# Designing a nanobody against CheC

The target is the chemotaxis protein CheC from Bacillaceae.

Target sequence: MQIEKLTSVQLDVLREIGNIGAGNAATSMSLLTNQKVDMDVPVVQLIPFGQVMELIGGADELVVAIYLRILGEAPGTVYFIMSLAEAEQLVRQIIHDNSFTLGMEEEIDDFAISALMEAGNILTGSYLSALSDFININMQPSIPNLAIDMAGAILSVGLIELSNVTDYAIVIDTRMNNDEDRNRFKGHFFLLPDTETVPKIFNALGIDYYE

Starting nanobody, numbered sequentially along the chain: DVQLVESGGGLVQAGGSLRVSCAASGRTSSIKYMGWFRQAPGKEREFVAAIRWSDGSAYYADSVKGRFTISRDSAKNTVYLQMNSLKPEDTAVYYCAAVVILSYYGGDTPILRIYWGQGTQVTVSS

Every structure and binding outcome described here was computed, and none was measured.

## 1. Mutant I114R

The change I114R replaced a hydrophobic side chain in the binder's CDR3 with a long, positive one. The starting design could not be placed reliably on CheC, so Ile114 had no known partners.

Incorporating I114R was predicted to reduce affinity. The mutant's placement was also uncertain, leaving no contacts to explain the drop. The starting design remained the parent sequence.

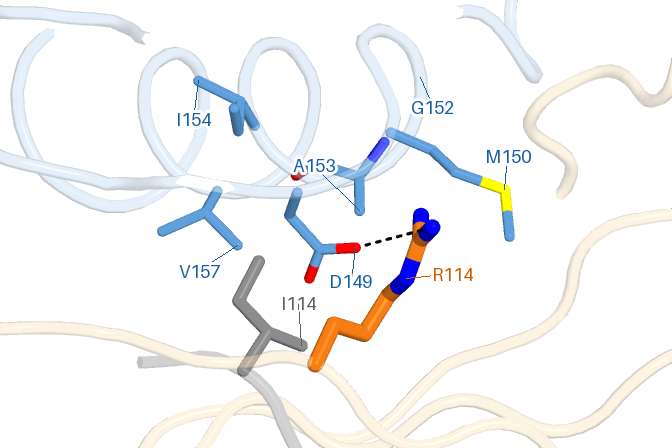
I114R near target Asp149, Met150 and Ala153, with the old side chain in gray, the new one in orange and target residues in blue. These views use one predicted model apiece and draw its polar contacts as dashes; some don't hold up in repeat predictions, and the text doesn't count them.

## 2. Mutant A50N, D108K

A50N put a polar amide in CDR2, while D108K reversed a charge in CDR3. Neither original residue had dependable contacts.

Under these changes, the computed affinity moved downward. No trustworthy binding mode emerged, and the loss could not be assigned to either change. Both were dropped.

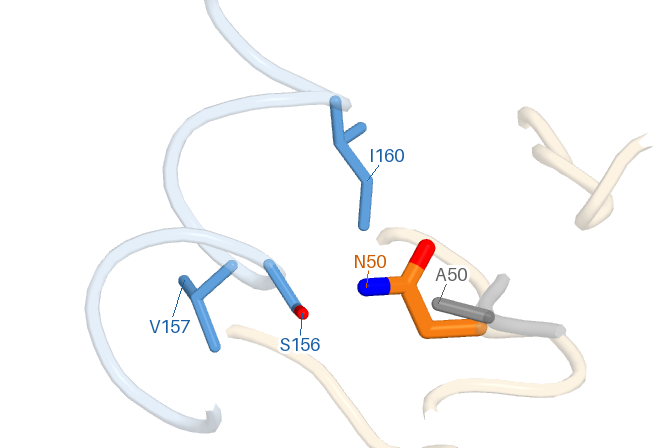
A50N near target Ser156, Val157 and Ile160.

## 3. Mutant Y105F, D108G

In CDR3, Y105F removed a hydroxyl from an aromatic ring, and D108G exchanged an acid for flexible glycine. The partners of both old residues were unknown.

Introducing the pair left the binder's predicted affinity about the same. The complex stayed poorly defined, so this said little about what either position needed. The parent sequence was kept.

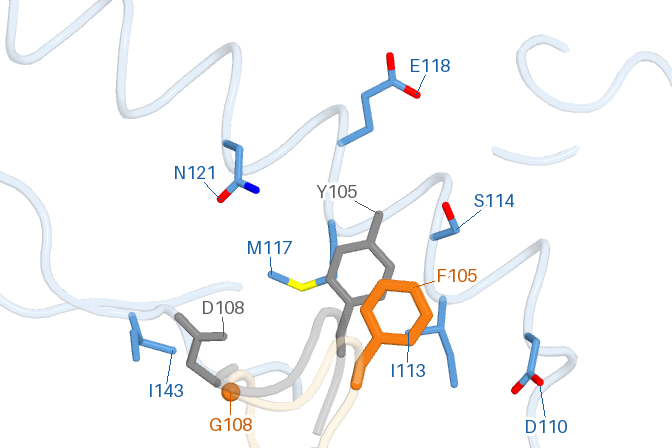
Y105F and D108G near target residues including Ile113, Ser114, Met117 and Ile143.

## 4. Mutant K32R

K32R kept a positive charge in CDR1 but spread it over a guanidinium group. Lys32 had no established contact with CheC.

Incorporating K32R was expected to reduce affinity. With the binding mode still unresolved, no structural reason could be given, and Lys32 was retained.

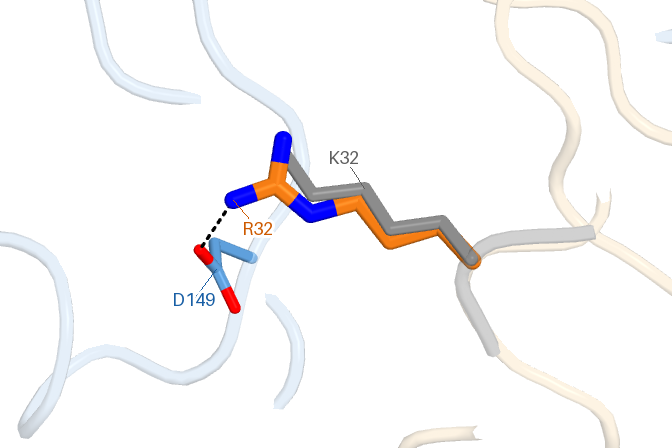
K32R near target Asp149, with the old binder superimposed on the mutant's pose.

## 5. Mutant P110R

P110R exchanged a rigid CDR3 proline, whose partners were likewise unknown, for a flexible, positive residue.

Under P110R, the predicted affinity moved sharply upward, and the binder took up a well-defined position. The backbone of Arg110 hydrogen-bonded to the backbones of target Pro144 and Leu146. The arginine also formed a hydrogen bond with target Asn145 and a salt bridge with target Glu161.

Proline has no backbone NH to donate and restricts the shape of a loop. Removing it plausibly let CDR3 pair with the edge of the target's strand, with the new side chain adding support. This mutant became the parent sequence.

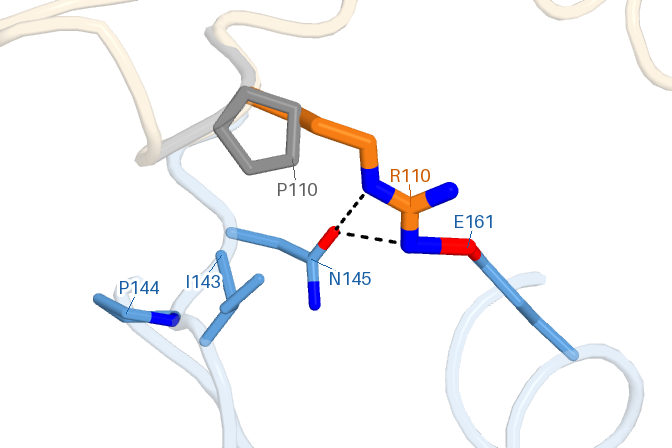
P110R beside target Ile143, Pro144, Asn145 and Glu161.

## 6. Mutant R110I, I114V

R110I put a branched hydrocarbon in place of the arginine that engaged target Pro144, Asn145, Leu146 and Glu161. I114V shortened a CDR3 side chain that rested against target Asp149 and Ala153.

Introducing both changes greatly decreased the modelled affinity, and the binder's position became uncertain again. Isoleucine could not reproduce arginine's polar side-chain interactions, and valine may have covered less of the target, but their effects were not separated. An available backbone NH at position 110 was evidently no guarantee of pairing. Neither change was kept.

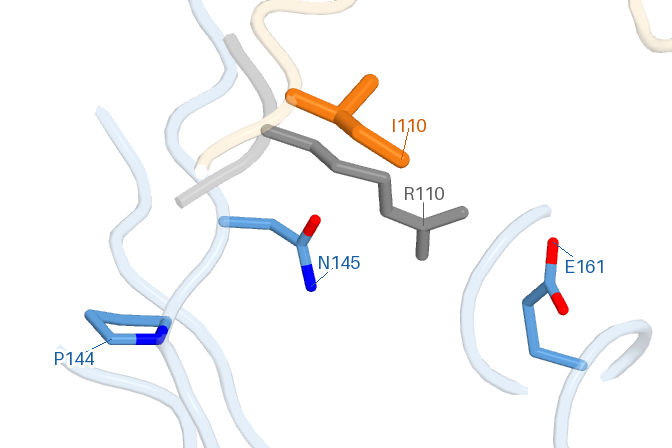
R110I near target Pro144, Asn145 and Glu161.

## 7. Mutant T109N

T109N replaced a beta-branched CDR3 residue with an amide. Thr109 lay against target Met117, in a helix, and Pro144, in a loop.

Incorporating T109N was predicted to boost affinity greatly. Asn109 kept only the Met117 contact, but its neighbours shifted. Binder Tyr104 and Ile111 now met target Ile113, and Arg110 reached target Ile143, while Tyr105 lost its packing against target Ile113 and Met117.

Asparagine tolerates backbone conformations that threonine disfavors, so the gain may have come from a better-seated loop. T109N joined P110R in the parent sequence.

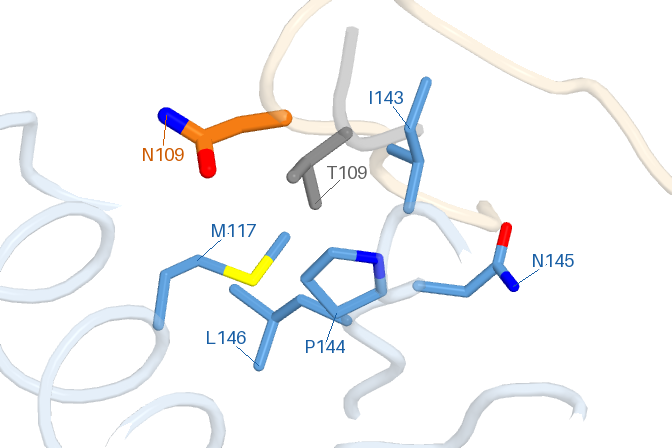
T109N with target Met117 and the stretch from Ile143 to Leu146.

## 8. Mutant R110Y, L112V

R110Y and L112V altered the part of CDR3 that ran along the target's strand. Arg110 now touched target Ile143, hydrogen-bonded to Asn145 and paired with the backbone of Leu146, but no longer bridged to Glu161. Binder Leu112 also paired with the Leu146 backbone and leaned on target Ala147.

Under these changes, the expected affinity moved upward. Tyr110 lay against target Ile143 and Asn145, with backbone hydrogen bonds to Pro144 and Leu146. Val112 kept the contacts of leucine and added target Tyr67 and Asn145. Elsewhere, binder Glu44 lost a hydrogen bond to the backbone of target Asp60.

Tyrosine and valine both suit extended strands and may have improved the pairing, although neither could be credited alone. A positive charge at position 110 was apparently dispensable. Both changes entered the parent sequence.

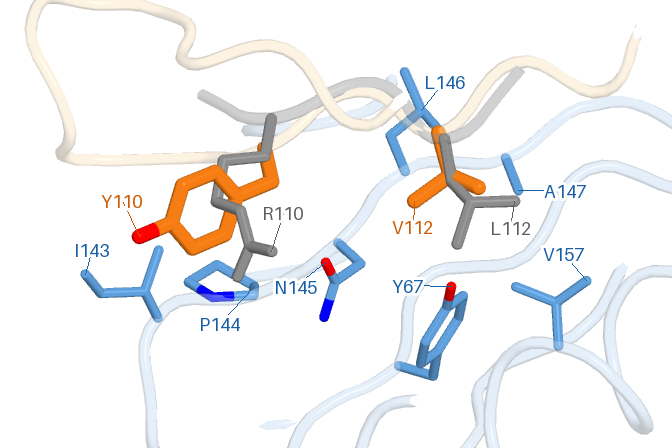
R110Y and L112V beside target Tyr67, Val157 and the stretch from Ile143 to Ala147.

## 9. Mutant S30N

S30N enlarged a small polar residue in CDR1. Ser30 made no persistent contact with the target.

Introducing S30N greatly decreased the predicted affinity. Asn30 made no persistent contact either, so the interface did not explain the loss, though an effect on the shape of CDR1 was possible. Ser30 stayed.

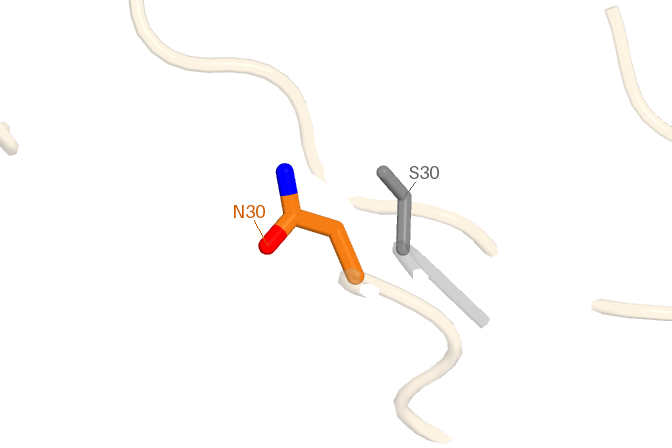
S30N, with no target residue close enough to be drawn.

## 10. Mutant Y33A

Y33A cut a CDR1 aromatic side chain down to a methyl group. Tyr33 sat against target Ile160 and Glu161 on a helix and hydrogen-bonded to Glu161.

Incorporating Y33A was computed to reduce affinity. Ala33 only grazed target Val157 and Ile160. Binder Lys32 gained contact with target Glu161 and Ala50 with Val157, while Phe37 moved from target Ser156 to Gly152. Binder Gln39 lost its hydrogen bond to target Asp60, and Glu44 its packing on Ala59.

The ring and hydroxyl probably helped hold the binder in register along the helix, which alanine could not do. The change was discarded.

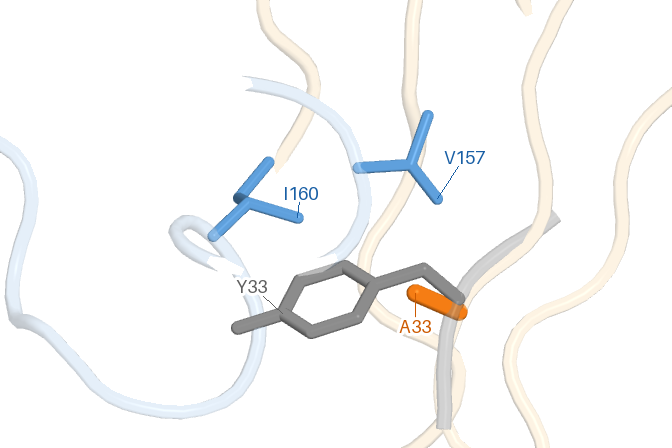
Y33A near target Val157 and Ile160, with the old binder superimposed on the mutant's pose.

## 11. Mutant D108N

D108N removed a negative charge from CDR3 while nearly preserving the side chain's shape. Asp108 only brushed target Ile143 and Pro144.

Under D108N, the modelled affinity moved steeply downward, and the binder could no longer be placed with confidence. Such light contacts did not account for this. The carboxylate may have stabilized this form of the loop, a role that the earlier paired changes, made on an unsettled design, could not test. Asp108 was retained.

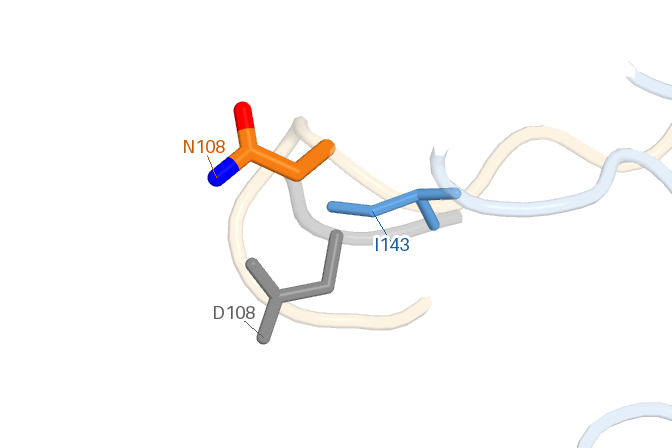
D108N near target Ile143.

## 12. Mutant A58T, D108N

A58T added a branched, polar side chain at a CDR2 position with no lasting target contact. It came with D108N, again replacing the aspartate at the fringe of target Ile143 and Pro144.

Introducing the pair greatly decreased the expected affinity and left the binding mode unresolved. D108N had done the same alone, so A58T offered no evident rescue, and its own effect remained unknown. The parent sequence stood.

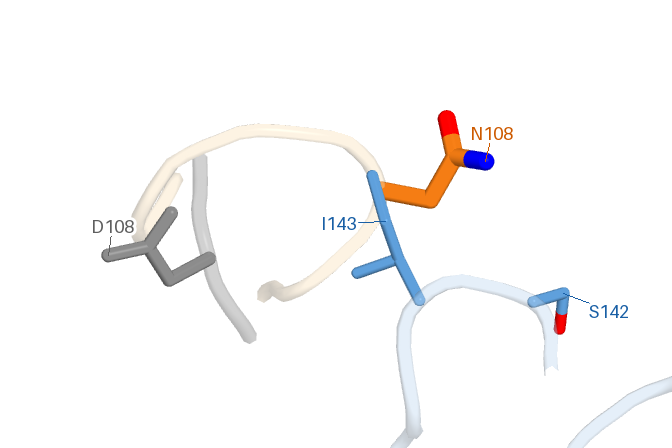
D108N near target Ser142 and Ile143, with the mutant superimposed on the parent's pose.

## 13. Mutant V112Y

V112Y put a large ring in CDR3 where Val112 nestled against target Tyr67, Asn145 and Ala147 and paired with the backbone of Leu146.

Incorporating V112Y was predicted to reduce affinity severely, and no reliable arrangement of the complex remained. The site had accommodated leucine and valine, so tyrosine was probably too bulky to let the backbones meet. Val112 was kept.

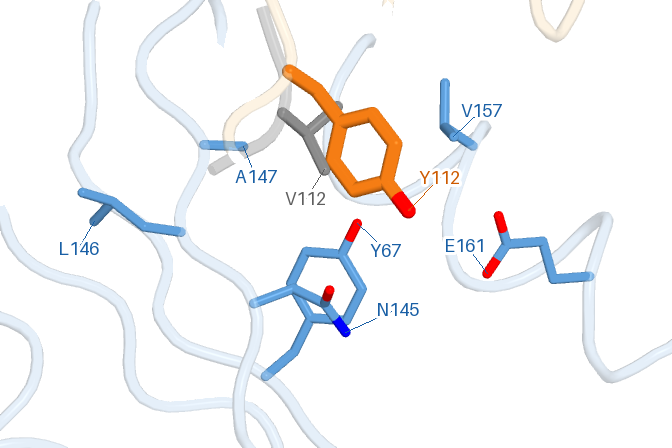
V112Y among target Tyr67, Asn145, Leu146, Ala147, Val157 and Glu161.

## 14. Mutant Y104H

Y104H gave CDR3 a smaller, more polar ring. Tyr104 lay against target Ile113 and hydrogen-bonded to target Ser114 and the backbone of target Asp110.

Under Y104H, the computed affinity moved downward. His104 made only glancing contact with target Ile113 and Ser114, and the hydrogen bonds were gone. Histidine was probably too short to reach where the tyrosine hydroxyl had. The change was not carried forward.

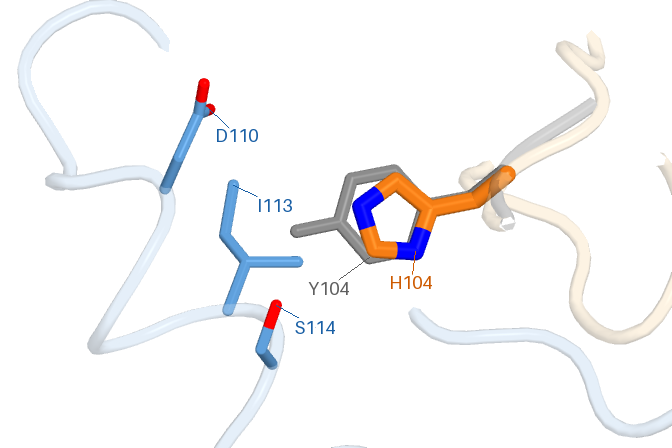
Y104H beside target Asp110, Ile113 and Ser114.

## 15. Mutant Y33P

Y33P placed proline in CDR1, replacing the tyrosine that covered target Ile160 and Glu161 and hydrogen-bonded to the latter.

Introducing Y33P decreased the predicted affinity. Pro33 touched target Val157 and Glu161 without a hydrogen bond. Binder Lys32 reached target Glu161, and Arg52 bonded to the backbones of target Ile160 and Ser163. However, the framework residues Phe37, Gln39 and Phe47 lost their interactions with target Ser156, Asp60 and Ile160, respectively.

As with alanine, new contacts apparently did not make up for the missing tyrosine and the disturbed framework contacts. Tyr33 stayed.

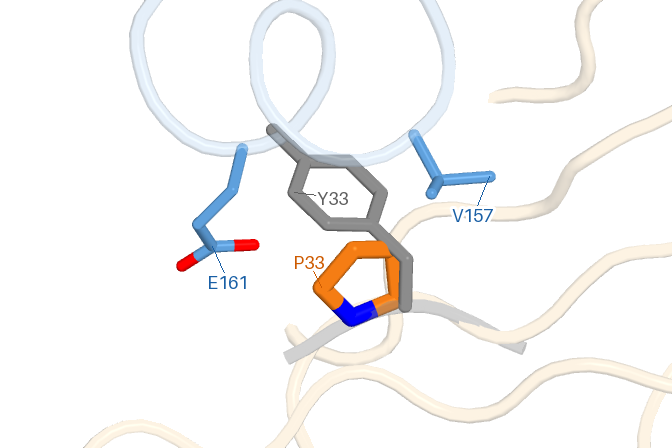
Y33P near target Val157 and Glu161, with the old binder superimposed on the mutant's pose.

## What CheC wants from a binder

The best design was mutant 8, carrying T109N, P110Y and L112V relative to the start. It had a confidently modelled interface and far higher predicted affinity than the starting nanobody.

Final sequence: DVQLVESGGGLVQAGGSLRVSCAASGRTSSIKYMGWFRQAPGKEREFVAAIRWSDGSAYYADSVKGRFTISRDSAKNTVYLQMNSLKPEDTAVYYCAAVVILSYYGGDNYIVRIYWGQGTQVTVSS

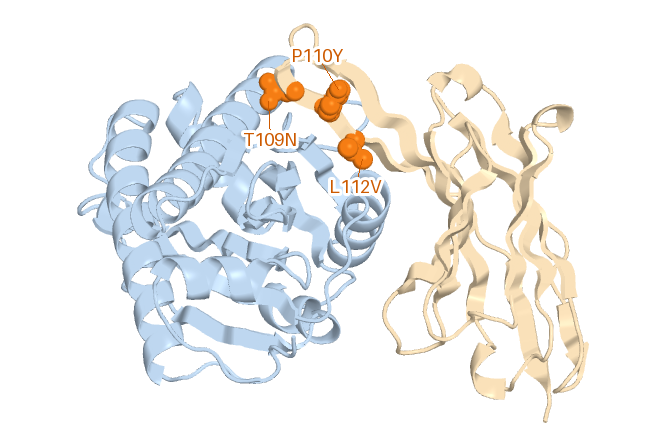
The final complex, with the target in pale blue, the binder in pale orange and side chains differing from the start as orange spheres.

The predictions favored a CDR3 that paired its backbone with target Pro144 and Leu146. Binder position 110 did well with arginine or tyrosine, and position 112 with a modest aliphatic residue, valine in the best design. Asparagine was preferred to threonine at 109, beside target Met117.

They also favored tyrosines that both packed and hydrogen-bonded on the target's helices: binder Tyr33 at Ile160 and Glu161, and binder Tyr104 at Asp110, Ile113 and Ser114. Binder Ile114 rested on target Asp149 and Ala153, and neither mutant that replaced it helped. The framework residues Phe37, Phe47 and Trp116 covered the target surface from Met150 to Ile160, and Gln39 bonded to target Asp60, although none of these was varied.

The predictions argued against proline at binder position 110, isoleucine there together with Val114, a bulky ring at 112, and smaller residues at 33 or 104. They also favored keeping Ser30 and Asp108, where even a change to asparagine was costly despite little or no contact with CheC.